Mutating a minibinder against dynein light chain

Target, dynein light chain: MSKPPSKQHSSAISQPTISQFPQQLETTRQLHRMSERKAVIKNADMSEDMQQDAVDCSTQALEKFNVEKDIAAYIKKEFDKKYNPTWHCIVGRNFGSYVTHETKHFIYFYLGQVAILLFKSG

Starting minibinder: MKKYEIIIKKTSNGKELARLIIGADDSDFDKPIKSISVGGDYIKIEFDEDEISIATDDADITIREL

This is the structural model for those sequences.
Amino acid sequence: MSKPPSKQHSSAISQPTISQFPQQLETTRQLHRMSERKAVIKNADMSEDMQQDAVDCSTQALEKFNVEKDIAAYIKKEFDKKYNPTWHCIVGRNFGSYVTHETKHFIYFYLGQVAILLFKSG
Amino acid sequence: MKKYEIIIKKTSNGKELARLIIGADDSDFDKPIKSISVGGDYIKIEFDEDEISIATDDADITIREL
């Protein structure tokens, strides 16, 4: 009974992962829905299951709330519950960002015309 | 021409978590802040026809005009 060696990366340097966005379409995944908002993932360092959760959760938030502060709060709170604190969620338009995030805990996407930045740090 | 920088730092250690640039893709952006609303777990920044809402905790927010 043996386990394969972990491919745990972790060089000697304990630097956080930093993601920067070119403000262009580089990698685009579309989730198609008739007459509904399109989800366009612009950048992600996150498992595909968690990315789908972010899109689904944000879709629910947009259906439930008309005010962006309530939308952002809903998404952050759901991710704190499902994936542990501390998540940060920014909802708006026309912003660029530099984000320091935990590995595999970052997504930036559009849902319709709304930009959503969701990441865990800390 | 007014662009804004929003800096989010973790309260416990001052570590920068995120830095947002409002108007980054629009060189003609000139929208003054109309209002800033702060609650226990959110910050909302309103411009003429736009808004940005931030949901976070354990974080300090600094807003700076560029």

All structures and changes in binding described here were computed, and none was measured.

The first candidate, L17K/I52Y/D57W, was far inferior by the score to the starting design, which remained the template, the best design so far. In the template, binder L17 lay against target H88 and F119, binder I52 rested on target F95, and binder D57 formed a salt bridge with target K76. The candidate could not be placed reliably. Disrupting nonpolar packing and a charge pair together may have been costly, but no single mutation could be blamed.

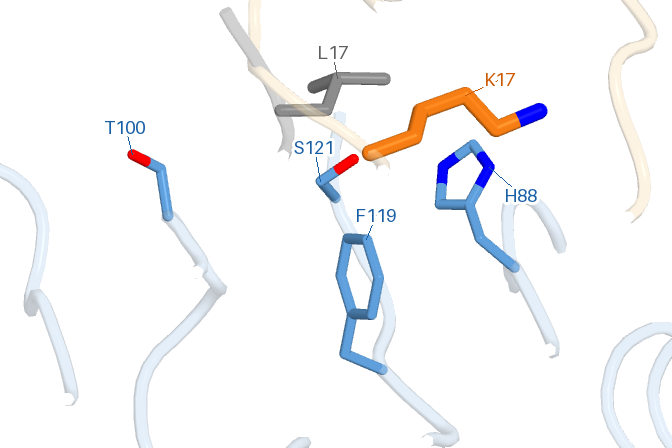
L17K on the earlier pose, with the old side chain gray, the new one orange, and target H88, T100, F119 and S121 blue. The close-ups each come from a single predicted structure, whose polar contacts are dashed; the text counts only contacts that most of the models share.

I8A/A24L/D26P scored about level with the template and was not kept. The old residues only grazed the target, and the new ones made no lasting contact. The binder shifted: its L17 gained backbone hydrogen bonds to target H88, S121 and G122, while packing on target F119 and a backbone bond to target Y98 were lost. These changes may have offset each other.

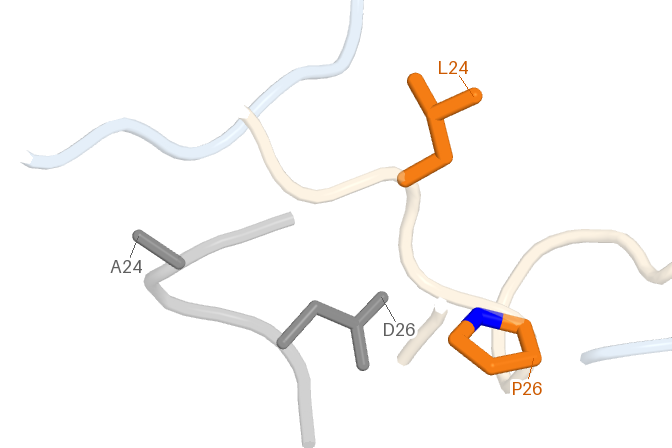
A24L and D26P, with the old binder laid onto the new pose.

With D57N, the score was essentially unchanged, and the template stood. The aspartate had paired with target K76 but also sat near the like charge of target D80. Neutral asparagine kept a hydrogen bond to K76, so relief from repulsion plausibly balanced the lost salt bridge.

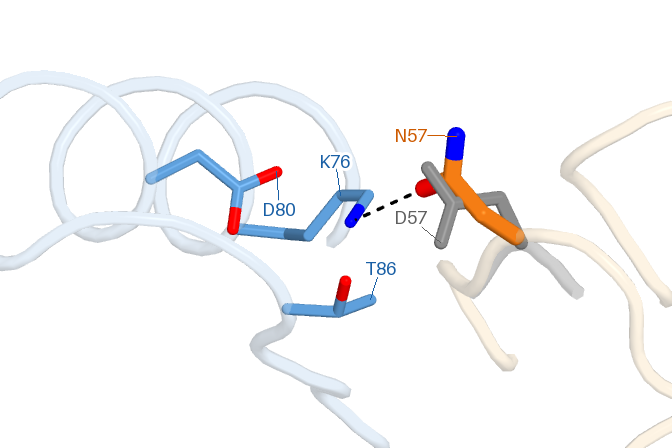
D57N beside target K76, D80 and T86.

A18L was inferior by the score and was dropped. Alanine, in the binder's second strand, had packed against target F119, and leucine also reached target I90, V99 and L117. However, the binder moved, its L20 left target I90, and its I21 lost a backbone hydrogen bond to target G96. The longer side chain seemed to gain its contacts at the expense of the rest of the strand.

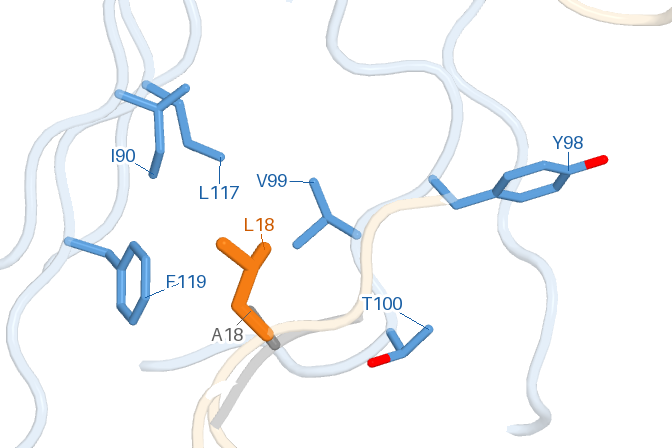
A18L on the new pose, with target I90, V99, L117 and F119.

The candidate K10R/L17K/I21F proved inferior by the score and was discarded. Binder position 10 stayed at the fringe, and position 21 kept its bond to target G96, which used only backbone atoms. Lysine at 17 lay against target S121, giving up leucine's packing on target H88 and F119 and its backbone bond to target T100. A charged residue poorly suited to that aromatic patch was the likeliest cause, though it was not tested alone.

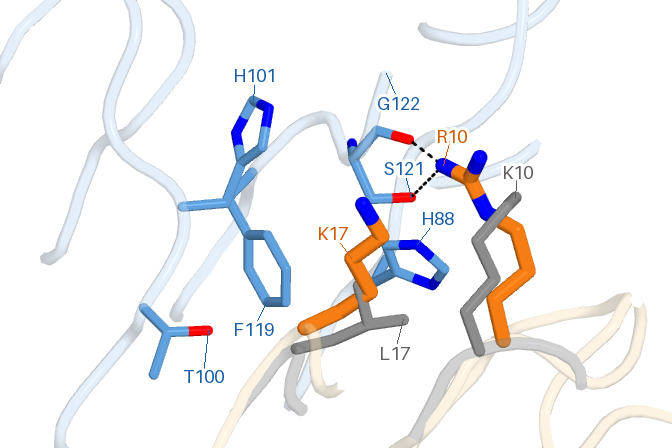
L17K and K10R with target H88, T100, F119, S121 and G122.

By the score, L20Y was far inferior to the template, which was retained. Leucine, in the second strand, had nestled against target I90 and S97. No dependable binding arrangement emerged with tyrosine, so its contacts were unknown, but its large ring and polar hydroxyl probably did not fit the space that leucine filled.

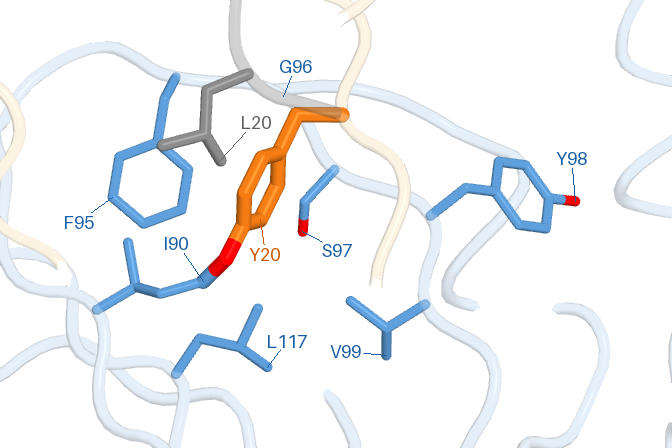
L20Y among target I90, F95, S97, V99 and L117.

Y4K/A24S/E51D came out about even and was not adopted. Neither binder K4 nor S24 held a stable contact. In the fifth strand, E51 had packed against target E68 and hydrogen-bonded to its backbone, whereas the shorter aspartate kept only the unfavorable closeness of like charges. New contacts may have compensated, since binder K15 bonded to target S121 and binder L20 and I22 settled onto target F95.

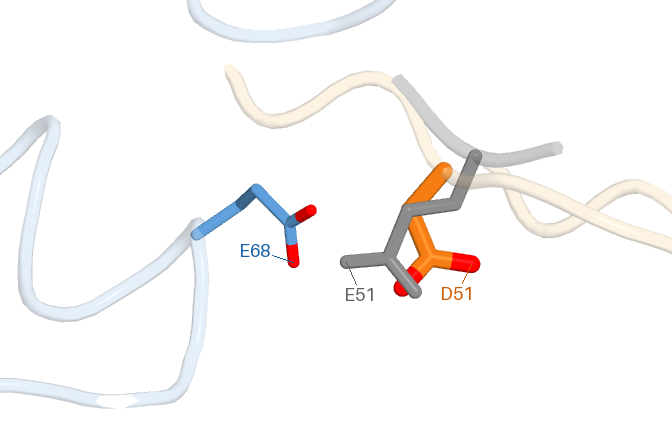
E51D on the new pose, beside target E68.

Next came L20Y/F29L/D41P, which was far inferior by the score and was set aside. In the template, binder F29 brushed target N94 and binder D41 formed a salt bridge with target K77, which proline could not supply. The modelled placement was again unreliable. Because L20Y alone had done similar damage, this result said little about the two loop mutations.

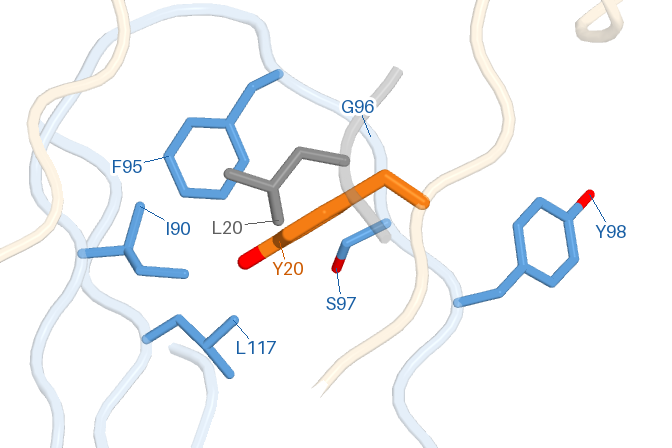
L20Y with target I90, F95, S97, Y98 and L117.

A18V/S27P/K44Y was superior by the score and became the template. Binder V18 kept the packing on target F119. Valine favors strands and is shorter than leucine, so it may have suited a site where leucine had displaced the binder. In the fourth strand, Y44 took over from binder Y42 against target K69. Binder P27 made no lasting contact, and binder D57 gained packing on target T86. The credit could not be divided among the three mutations.

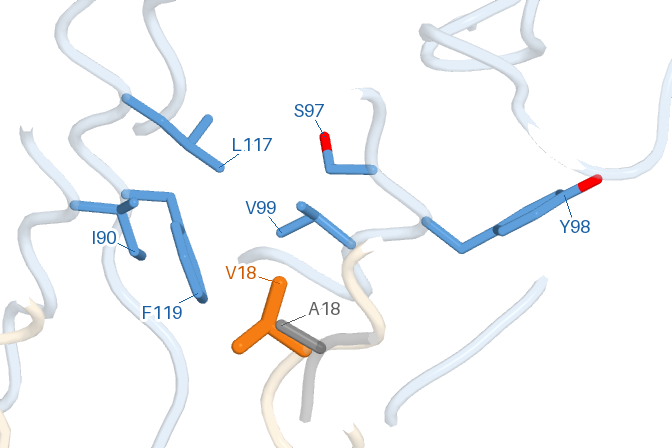
A18V with target I90, V99, L117 and F119.

Against this new template, A24Y scored about the same and was not kept. Alanine, in the second strand, had skimmed target N94, F95 and G96, and tyrosine rested against G96. An added contact at this spot apparently contributed little to predicted binding.

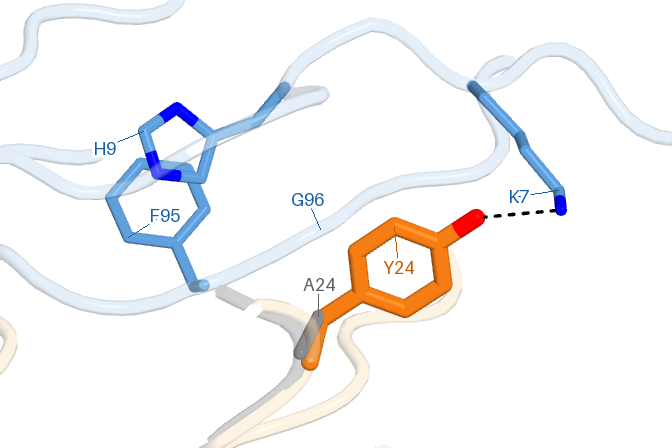
A24Y on the new pose, with target K7, H9, F95 and G96.

I22V left the score about where it was, and isoleucine stayed. Both residues made only glancing contact with target N94 and F95. Valine is one carbon smaller but keeps the branch next to the backbone, which probably made it an easy substitute in this strand.

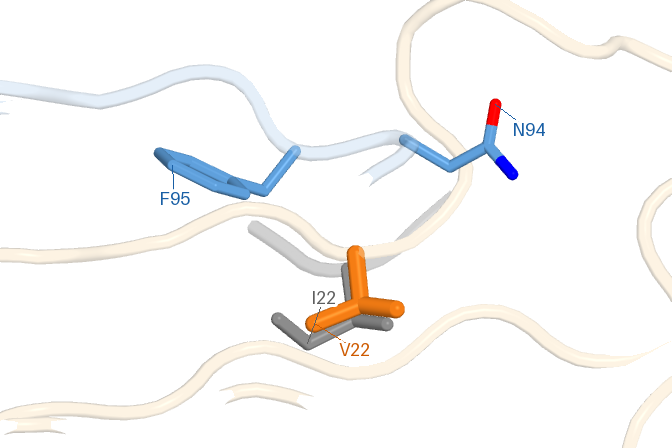
I22V near target N94 and F95.

The combination I8V/L17I/K31Y was superior by the score, and all three mutations were carried forward. Binder positions 8 and 31 had no persistent target contact before or after. Binder L17 had by then packed only on target H88, whereas isoleucine covered both H88 and F119. Elsewhere, binder I52 gained packing on target I90, and binder D57 lost its packing on target T86. Better coverage of the aromatic patch was a reasonable explanation, although L17I was not isolated.

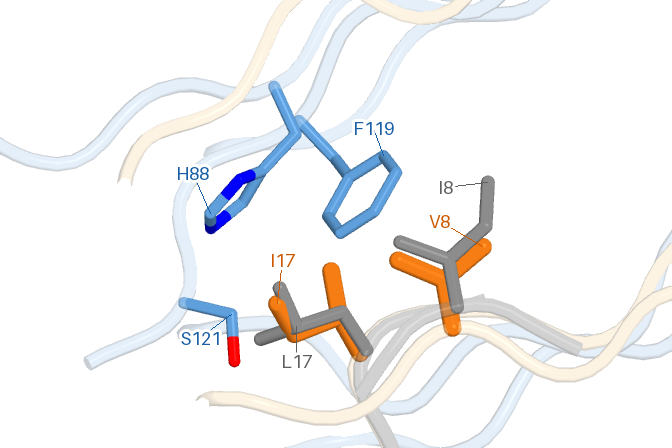
L17I and I8V with target H88, F119 and S121.

A24S, now made alone, scored as superior and entered the template. Neither alanine nor serine held a stable target contact, and binder G23 lost its backbone hydrogen bond to target N94, so the contacts did not explain the gain. The same mutation had been part of an earlier tie, suggesting that its effect depended on the surrounding sequence or had been masked.

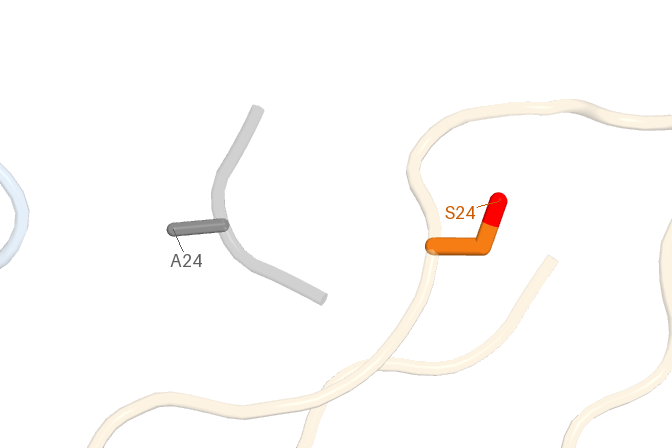
A24S, with the old binder laid onto the new pose.

I22L was inferior by the score, so the template was unchanged. Leucine packed against target F95, which isoleucine had only grazed, but the binder shifted. Since valine had been tolerated here, the position seemed to prefer a side chain branched next to the backbone over one that made closer contact.

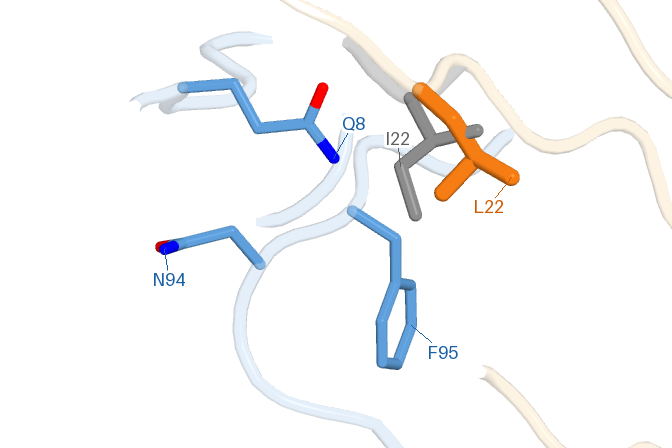
I22L on the new pose, with target Q8, N94 and F95.

K3R/E16D/I52V scored as inferior and was not carried forward. Binder positions 3 and 16 lost only faint contacts, with target I18 and Y98 respectively. Binder I52 had sat against target I90 and F95, which the smaller valine scarcely reached. Looser hydrophobic packing there was the most plausible cost, despite new packing of binder I22 on F95, but the other mutations could have contributed.

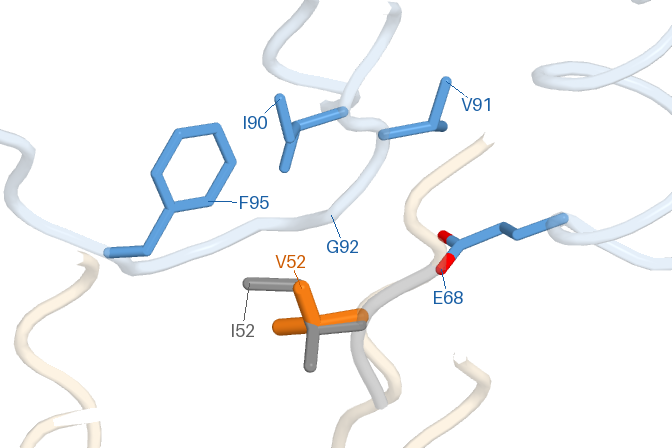
I52V with target E68, I90, V91, G92 and F95.

P32S/E49D/D60E was superior by the score and became the template. Binder positions 32 and 60 had no lasting contact before or after, and binder D49 only brushed target R93. Binder Y42 regained its packing on target K69. A weak attraction between aspartate and arginine may have helped, but these small changes gave no clear explanation.

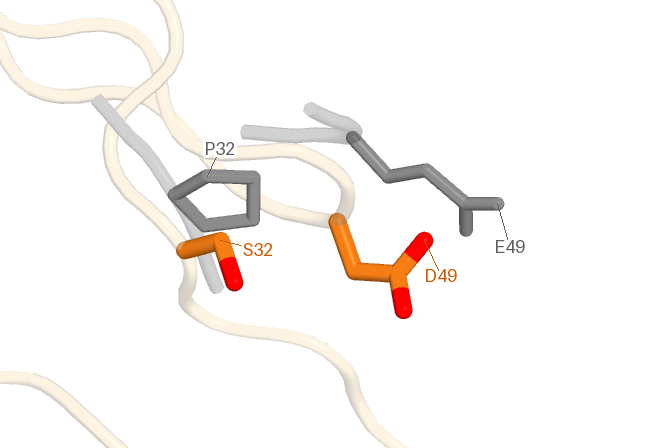
E49D and P32S in the binder.

That candidate was the best overall and far superior to the start by the score, with a confidently predicted interface. It carried I8V/L17I/A18V/A24S/S27P/K31Y/P32S/K44Y/E49D/D60E.

Final minibinder: MKKYEIIVKKTSNGKEIVRLIIGSDDPDFDYSIKSISVGGDYIYIEFDDDEISIATDDAEITIREL

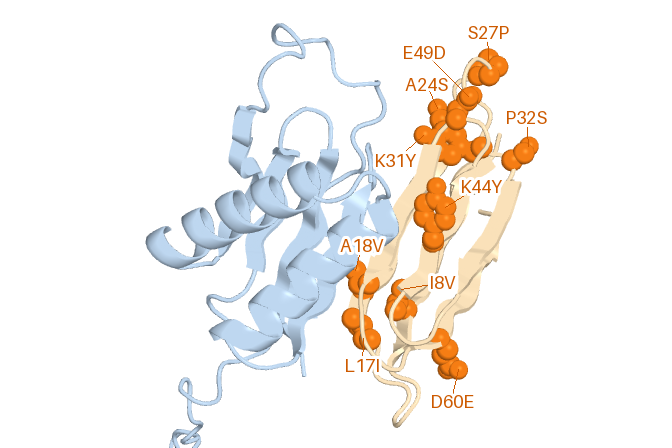
The final complex, with the target pale blue, the binder pale orange, and side chains that differ from the start as orange spheres.

The predictions favored a binder that paired two of its strands with strands of the target. Binder R19 and I21 made backbone hydrogen bonds to target Y98 and G96, as did binder S53 and A55 to target V91 and C89. Around these bonds, the favored side chains were nonpolar and closely sized: binder I17 on target H88 and F119, binder V18 on target F119, binder L20 and I52 on target I90 and F95, and binder I54 on target I90.

Along the target's helical surface, the best design kept salt bridges from binder D41 and D57 to target K77 and K76, although asparagine served about as well at 57. Binder Y42 lay on target K69, and binder T56 hydrogen-bonded to target H88 in the sheet, but neither was varied.

The predictions argued most clearly against tyrosine at binder position 20, and also against leucine at 18 or 22, where extra contact came with a displaced binder. Lysine at 17 and valine at 52 looked unfavorable too, though only in combinations. Overall, they favored side chains that filled the hydrophobic surface while leaving the paired strands in place.